User: The target is a PepSY domain-containing protein from a candidate division KSB1 bacterium: MSAKYSCQIFFLVCAVLLSCAAEKPDTPASKDVAEQIARQQLSNGYVTSVKQVVDFGRLVYKVFVQNDSLAKRVTVDAATSRIIEIIDRTEELREAVAEGENVPHAICPIARAAAETKALQAVPGSIKRWKVLKENNRIIHKFDIATAEREEARIIVDDSTQEILAIEHSLPAR

The starting minibinder is: QEEFDVSLSAEQIEEFYAEFEREYEERYGDYESGDPEEQEIIRERFFDEFIIRFQDRLDEENQ

In silico complex, binder last:
């Protein structure tokens, strides 16, 4: 390419390379980032569950977020941090309220982190899922932890006392 | 195909995609289907199989 025509072609090639770079994943999402994104989808929204899953050949976070009246499940692409899907789950919120299972406020982040630490100390591994709900008039955390050799444990922690209420071992759903 | 759980950090996700894209290209880079739906099914199946093996490797390394 001559230098004169190369300046024009080089500029176009640079523009294409910038476009291709912009099409690459922006930034992988951590669990915390996916939850922050989901909270922004509801006024005064708070998260009550999160899981990382493969869905139709995509790695995503599925985050359940609610406020006093509405609930949504927000699907965040783990590779790009982009929202793939938002589904209204307000009927599930109404059912949880009717059954006495709804947690009517955000969980204290310190309490959640402490419960997670307790769970991981009891069963070392990687947390696949977290959910908070009310059961028998107490707020509990459920952590599903992947352990060695394709096994999974569910650890149930009381939010207020921080006591481990149960450790349940099972094979993961596949 | 149903969803299934994994647990990868943001750093592990980057490593996974780099490995996946390389291995997918090596296996299917020259594959030509006239059917876009067939191509997507093939990619989805390979993605699922590959990420399961990737997660299993990580789990064994963390024992």
């Amino acid at each position: 390419m001559s230098a004169k025509y190369s300046c024009q072609i080089f500029f176009l090639v640079c523009a294409v390379l910038l476009s291709c770079a912009a099409e690459k994943p922006d930034t992988p999402a951590s669990k915390d980032v996916a939850e922050q994104i989901a909270r922004q989808q509801l006024s005064n929204g708070y998260v009550t569950s999160v899981k990382q899953v493969v869905d139709f050949g995509r790695l995503v976070y599925k985050v359940f977020v609610q406020n006093d009246s509405l609930a949504k499940r927000v699907t965040v692409d783990a590779a790009t941090s982009r929202i793939i899907e938002i589904i209204d789950r307000t009927e599930e919120l109404r059912e949880a309220v009717a059954e006495g299972e709804n947690v009517p406020h955000a969980i204290c982040p310190i309490a959640r982190a402490a419960a997670e630490t307790k769970a991981l100390q009891a069963v070392p591994g990687s947390i696949k899922r977290w959910k908070v709900l009310k059961e028998n008039n107490r707020i509990i955390h459920k952590f599903d932890i992947a352990t060695a050799e394709r096994e999974e444990a569910r650890i149930i922690v009381d939010d207020s006392t921080q006591e481990i209420l149960a450790i349940e071992h099972s094979l993961p759903a596949r | 195909q149903e969803e299934f759980d994994v647990s990868l950090s943001a750093e592990q996700i980057e490593e996974f995609y780099a490995e996946f894209e390389r291995e997918y290209e090596e296996r299917y880079g020259d594959y030509e289907s006239g059917d876009p739906e067939e191509q997507e099914i093939i990619r989805e199946r390979f993605f699922d199989e590959f990420i399961i093996r990737f997660q299993d490797r990580l789990d064994e390394e963390n024992q």

All structures and binding effects here are predictions, not measurements.

Evaluate asparagine in place of the binder's Asp5, threonine in place of Ser7 and arginine in place of Glu44: better binder, worse, or equivalent?

Expert: A far worse binder, by prediction. Originally, Asp5 forms a salt bridge with target Arg129, Ser7 lies against target Ser126 and Lys128, and Glu44 against target Phe56 and Gly57. The variant has no reliable placement, so the starting design remains the reference.

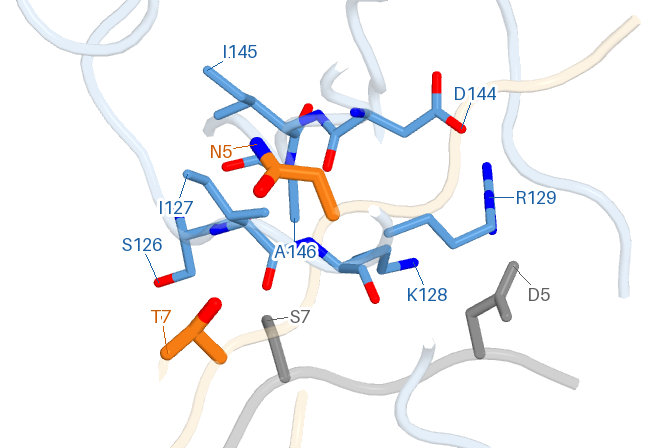
Asparagine in place of Asp5 and threonine in place of Ser7, overlaid on the reference pose near target Ser126, Lys128 and Arg129, with old side chains gray, new ones orange and target residues blue. Each close-up shows one of several predicted models, with close polar atoms joined by dashes; the text follows the consensus of the predictions, so the two can differ.

User: Do glutamate in place of Gln1, valine in place of Ala10 and tyrosine in place of Phe47 reduce affinity?

Expert: Yes, predicted affinity drops sharply, leaving no dependable pose. Gln1 and Ala10 only graze the target, whereas Phe47 rests on its Val54, Gly57 and Arg58. An added hydroxyl may fit poorly there, though that edit is not isolated.

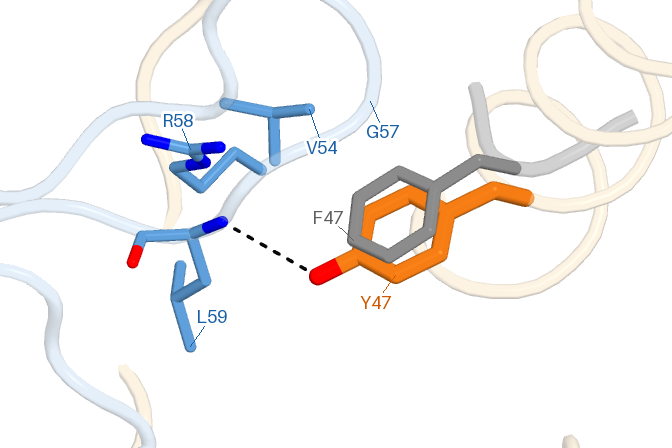
Tyrosine in place of Phe47, beside target Val54, Gly57 and Arg58.

User: Is the variant with tyrosine in place of Phe4, tryptophan in place of Tyr17 and glutamine in place of Asp56 an improvement?

Expert: No, it is a large predicted step backward. In the reference, Phe4 pairs backbones with target Val54, Tyr17 touches target Ala79, and Asp56 forms a salt bridge with target Arg150. Added bulk or lost charge could explain why no convincing complex emerges.

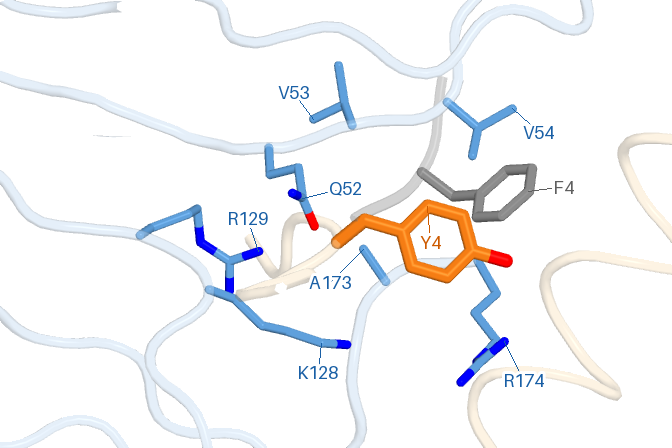
Tyrosine in place of Phe4, overlaid near target Gln52, Val53 and Val54.

User: Quick question: do asparagine in place of Asp5, lysine in place of Leu8, glutamine in place of Glu44 and glutamate in place of Asp48 improve binding?

Expert: No, modelled binding is much worse. Leu8's backbone normally hydrogen-bonds to target Gln52. Lysine could keep that bond in principle, but without a trustworthy pose the contacts do not explain the loss.

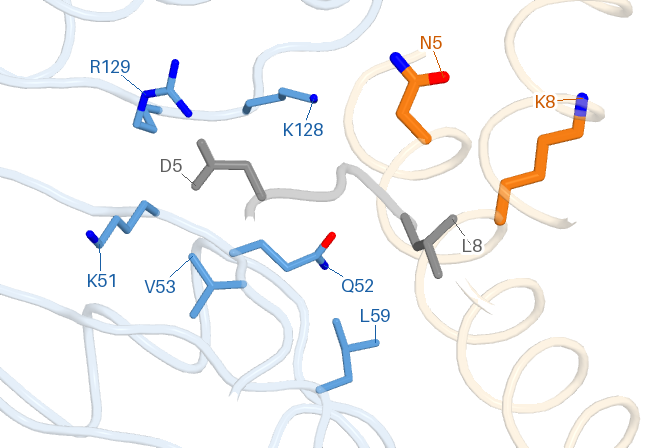
Asparagine in place of Asp5 and lysine in place of Leu8, overlaid near target Gln52, Leu59 and Arg129.

User: What consequence do valine in place of Phe4, glutamate in place of Asp5, tyrosine in place of Phe47 and serine in place of Asp56 have?

Expert: Predicted binding becomes far weaker, with no clear pose. The original residues contact target Val54, Arg129 and Arg150, among others. Tyrosine at 47 again accompanies a loss, but any of the four edits could contribute.

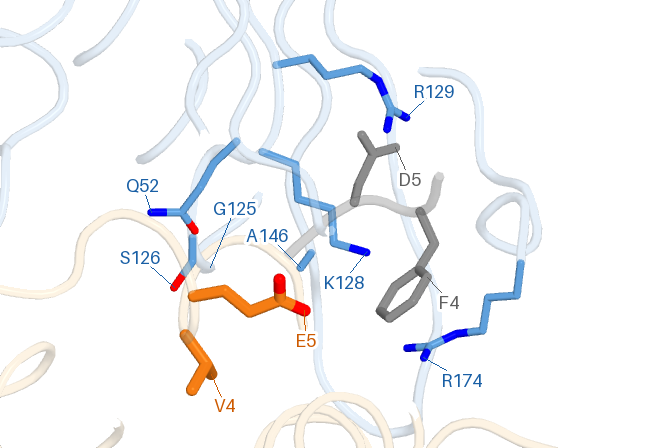
Glutamate in place of Asp5 and valine in place of Phe4, overlaid near target Gln52, Lys128 and Arg129.

User: Say whether asparagine in place of both Ser7 and Asp48 hurts or helps.

Expert: It helps, by prediction, and this variant becomes the reference. Asn7 keeps the backbone hydrogen bond to target Gln52 and adds a hydrogen bond to target Ser126, while position 48 still only brushes the target. The longer amide's reach at 7 is a plausible, unproven cause.

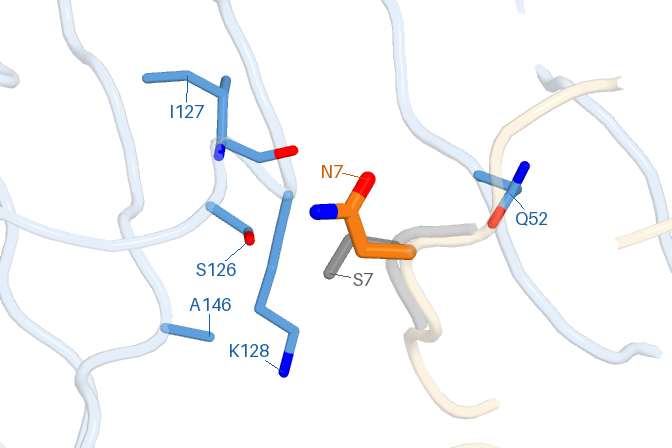
Asparagine in place of Ser7, beside target Gln52, Ser126 and Lys128.

User: Evaluate glutamate in place of Phe4, tyrosine in place of Asn7 and histidine in place of Ala10: better, worse, or equivalent?

Expert: Far worse in the model, with no settled placement. Asn7 bonds to target Ser126 and Ala10 sits against target Ser30, so larger rings may crowd these spots. Glutamate also introduces charge where Phe4 meets target Val54.

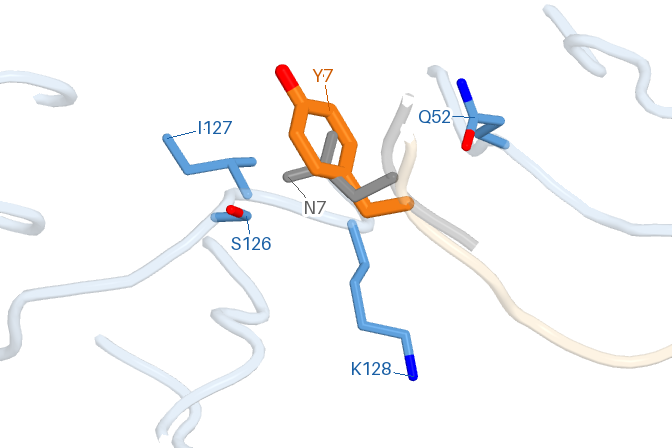
Tyrosine in place of Asn7, beside target Gln52, Ser126 and Lys128.

User: Do proline in place of Ala10, alanine in place of Glu14 and arginine in place of Glu60 reduce affinity?

Expert: No, predicted affinity increases, and all three edits enter the reference. Pro10 stays against target Ser30, Ala14 largely withdraws from target Pro28, and binder Ile13 gains contact with target Ala79. Position 60 has no lasting contact either way. Proline may steady the start of the first helix, though the credit cannot be divided.

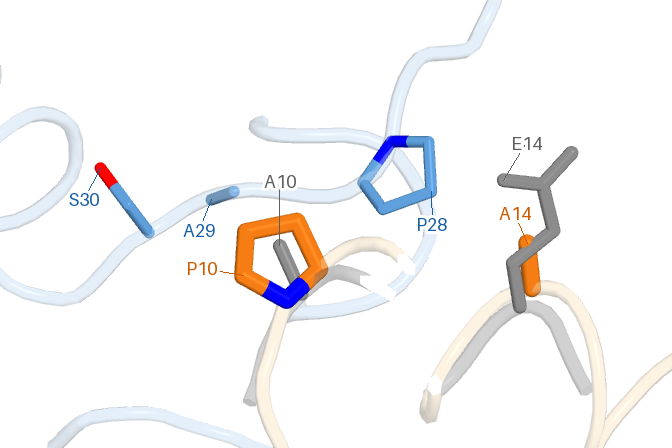
Proline in place of Ala10 and alanine in place of Glu14, beside target Pro28, Ala29 and Ser30.

User: Is the variant with histidine in place of Leu8 and serine in place of Phe47 an improvement?

Expert: No, it is a major predicted setback and cannot be placed reliably. Both edits make hydrophobic residues polar, and serine is probably too small to cover target Val54, Gly57 and Arg58 as Phe47 does.

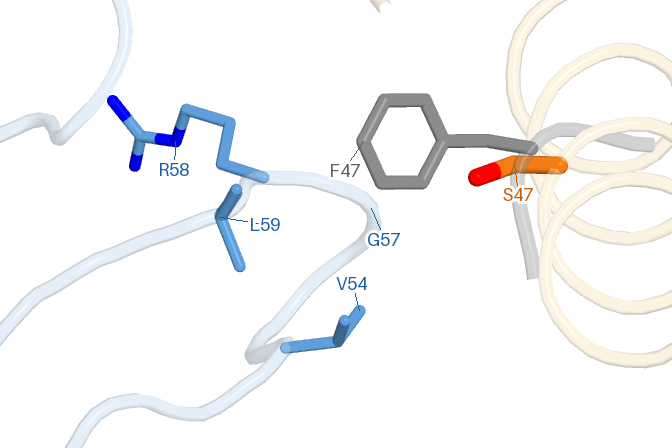
Serine in place of Phe47, overlaid near target Val54, Gly57 and Arg58.

User: Quick question: do methionine in place of both Gln1 and Glu3, threonine in place of Val6 and histidine in place of Asn7 improve binding?

Expert: No, computed binding is much worse, and the binder shifts. Glu3's salt bridges to target Lys51 and Lys62 disappear, as do the backbone bonds from positions 6 and 7 to target Gln52. Thr6 merely grazes target Cys108, and binder Ile13 and Ile51 leave target Leu59. The opening loop therefore seems to help position the helices.

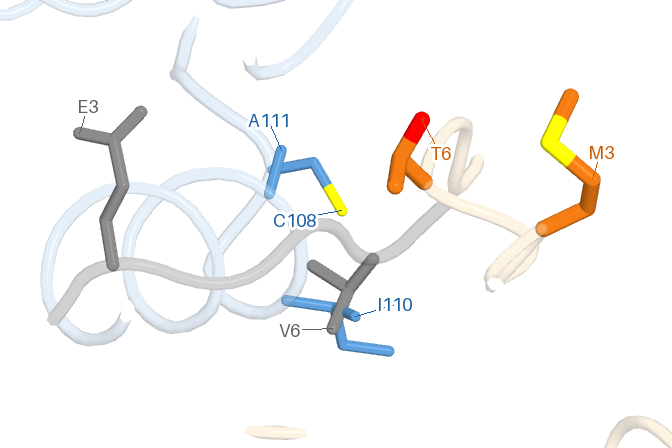
Threonine in place of Val6 and methionine in place of Glu3, with the old binder laid onto the new pose near target Cys108, Ile110 and Ala111.

User: What follows from glutamine in place of both Asp30 and Glu44, glutamate in place of Arg45 and valine in place of Ile51?

Expert: Predicted binding is essentially unchanged, so the reference stands. Positions 30 and 45 lie off the interface, and Gln44 meets target Phe56 and Gly57 as glutamate does. The shorter Val51 loses target Leu59, but binder Leu8 and Phe16 pick it up, perhaps compensating.

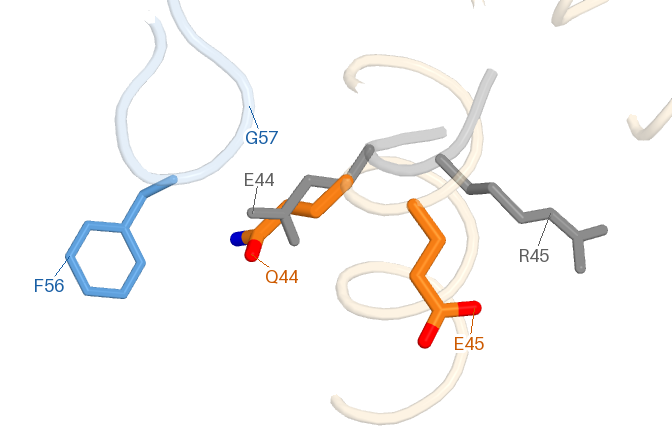
Glutamine in place of Glu44 and glutamate in place of Arg45, with target Phe56 and Gly57.

User: Say whether serine in place of both Val6 and Phe47, with asparagine in place of Gln63, hurts or helps.

Expert: It hurts predicted binding badly, and no credible pose remains. Gln63 is peripheral, but Val6 and Phe47 both press on target Val54. Two serines probably leave that hydrophobic surface poorly covered.

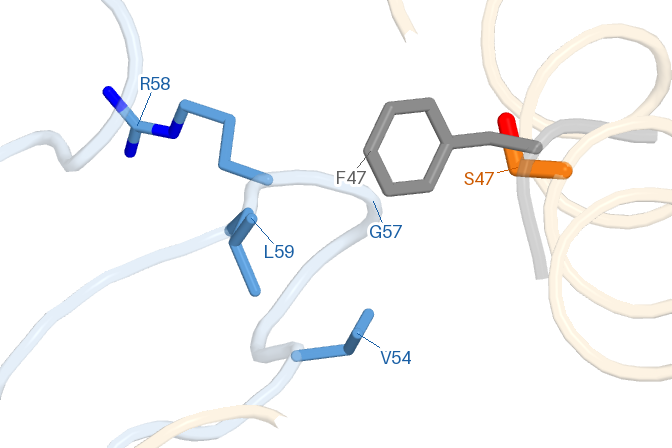
Serine in place of Phe47, overlaid near target Val54, Gly57 and Leu59.

User: Evaluate glutamate in place of Asp5, phenylalanine in place of Val6, serine in place of Glu32 and glutamine in place of Glu44: better, worse, or equivalent?

Expert: A better binder by prediction, and the new reference. Phe6 keeps valine's contacts with target Gln52, Val54 and Leu59 and adds Val53, while binder Asn7, Leu8 and Pro10 gain packing. Ser32 stays off the interface, and Gln44 keeps the same partners. Fuller packing may outweigh two losses: position 5's salt bridge to target Arg129 and binder Phe4's hold on target Val54.

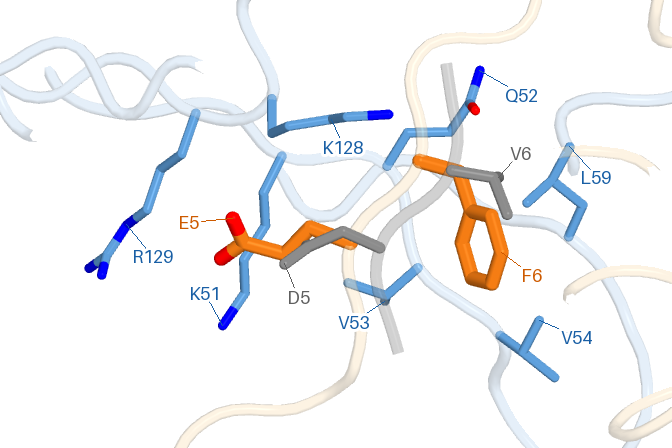
Glutamate in place of Asp5 and phenylalanine in place of Val6, beside target Gln52, Val53, Val54 and Arg129.

User: Do proline in place of Asn7 and phenylalanine in place of Tyr17 reduce affinity?

Expert: Yes, expected affinity falls steeply, and the pose becomes uncertain. Asn7 hydrogen-bonds to target Gln52, Ser126 and Lys128, and Tyr17 to the backbone of target Leu59. Proline has no hydrogen-bond donor and phenylalanine no hydroxyl, so either could be responsible.

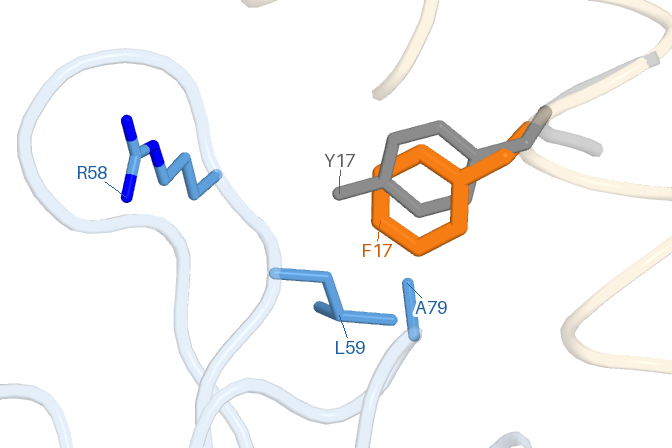
Phenylalanine in place of Tyr17, overlaid near target Arg58, Leu59 and Ala79.

User: Is the variant with glutamine in place of Leu8, alanine in place of Glu40, glutamate in place of Arg43 and phenylalanine in place of Asn48 an improvement?

Expert: No, it is a long step backward in the model, without a dependable pose. Leu8 lies against target Leu59, and Arg43 bonds to the backbone of target Gly57. Losing those seems likelier to matter than altering the faint contacts at 40 and 48.

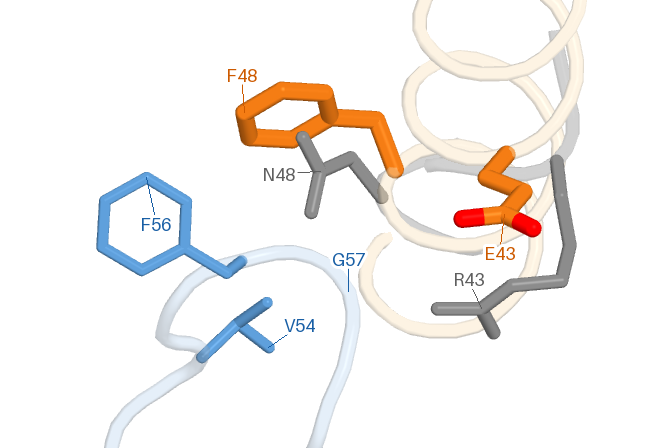
Glutamate in place of Arg43 and phenylalanine in place of Asn48, overlaid near target Val54, Phe56 and Gly57.

User: Quick question: do threonine in place of Glu3, lysine in place of Pro10 and glutamate in place of Phe47 improve binding?

Expert: No, predicted binding is far worse and the placement unclear. Threonine cannot form Glu3's salt bridges, and the other edits put charges where rings meet target Pro28 and Val54. Each could be costly.

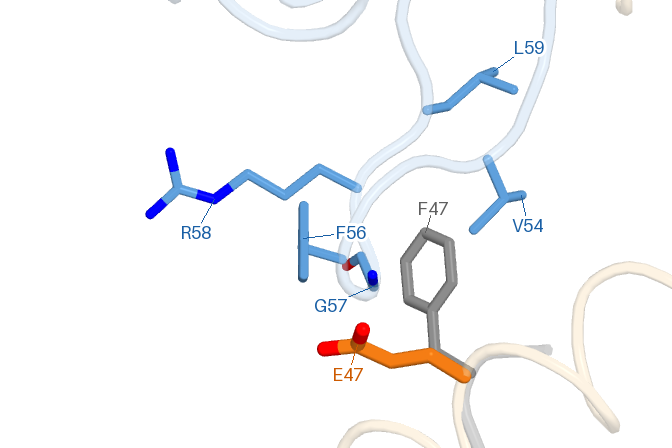
Glutamate in place of Phe47, overlaid near target Val54, Gly57 and Arg58.

User: What consequence do alanine in place of Phe4 and histidine in place of Asn48 have?

Expert: Practically none is predicted, and the reference stays. Phe4 by now only skims target Gln52 through Val54, as does alanine, suggesting the ring is dispensable. His48 settles against target Val54 without evident benefit.

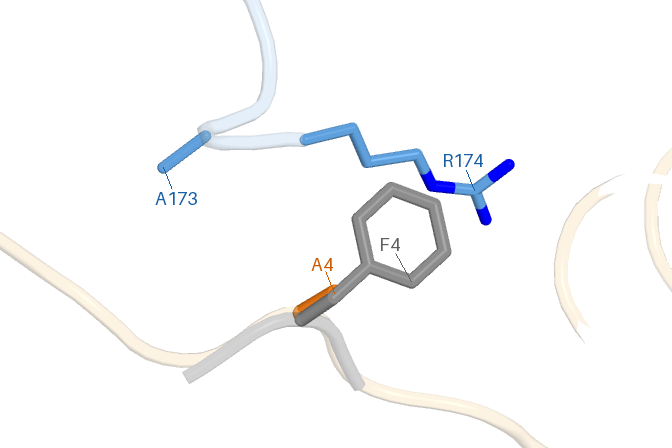
Alanine in place of Phe4, with target Ala173 and Arg174.

User: Say whether glutamate in place of Tyr17, with aspartate in place of Gln55, hurts or helps.

Expert: It hurts modelled binding greatly, leaving no reliable pose. Gln55 hardly reaches target Lys128, whereas Tyr17 engages target Leu59 and Ala79. Glutamate probably cannot replace that combination of hydroxyl and ring.

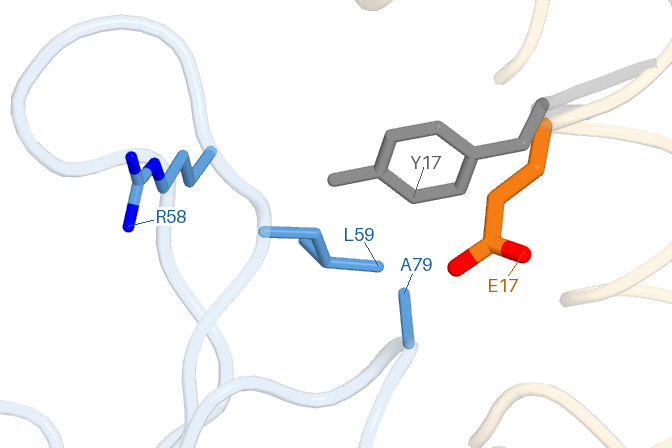
Glutamate in place of Tyr17, overlaid near target Arg58, Leu59 and Ala79.

User: Evaluate methionine in place of Phe4 and alanine in place of Ile52: better, worse, or equivalent?

Expert: About equivalent by prediction, so neither edit is kept. Position 4 remains marginal, Ala52 gives up a faint contact with target Arg150, and binder Asn7 gains contacts with target Ile127.

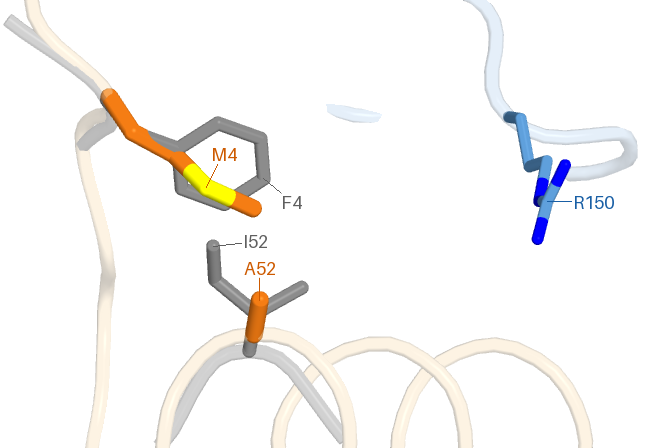
Methionine in place of Phe4 and alanine in place of Ile52, with target Arg150.

User: Which design is best overall?

Expert: The one carrying Glu5, Phe6, Asn7, Pro10, Ala14, Ser32, Gln44, Asn48 and Arg60. It is predicted to bind far better than the start, with a confidently modelled interface: QEEFEFNLSPEQIAEFYAEFEREYEERYGDYSSGDPEEQEIIRQRFFNEFIIRFQDRLDRENQ

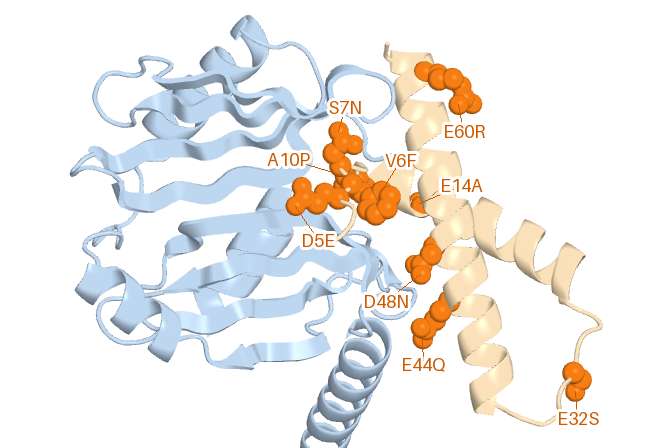
The final complex, with the target pale blue, the binder pale orange and side chains that differ from the start as orange spheres.

User: What does this target want from a binder?

Expert: The predictions favor a binder loop lying along the target strand around Gln52, held by backbone bonds from positions 6 to 8. That loop does best with an acid at 3 for target Lys51 and Lys62, hydrophobic Phe6 and Leu8 against target Leu59, and asparagine at 7 for target Ser126 and Lys128.

On the binder's helices, they favor Pro10 and Ile13 against target Pro28, Tyr17 and Arg43 bonding to the target backbone, and Phe47 with an aliphatic residue at 51 over target Val54. Asp56 retains its salt bridge to target Arg150. Position 44 accepts glutamate or glutamine, and position 4 tolerates alanine or methionine in the final design.

Because edits always come in groups, these individual preferences are inferences. The predictions most consistently disfavor replacing Phe47 or Tyr17, even with another aromatic residue, removing the acid at 3, and putting polar side chains at 6 or 8.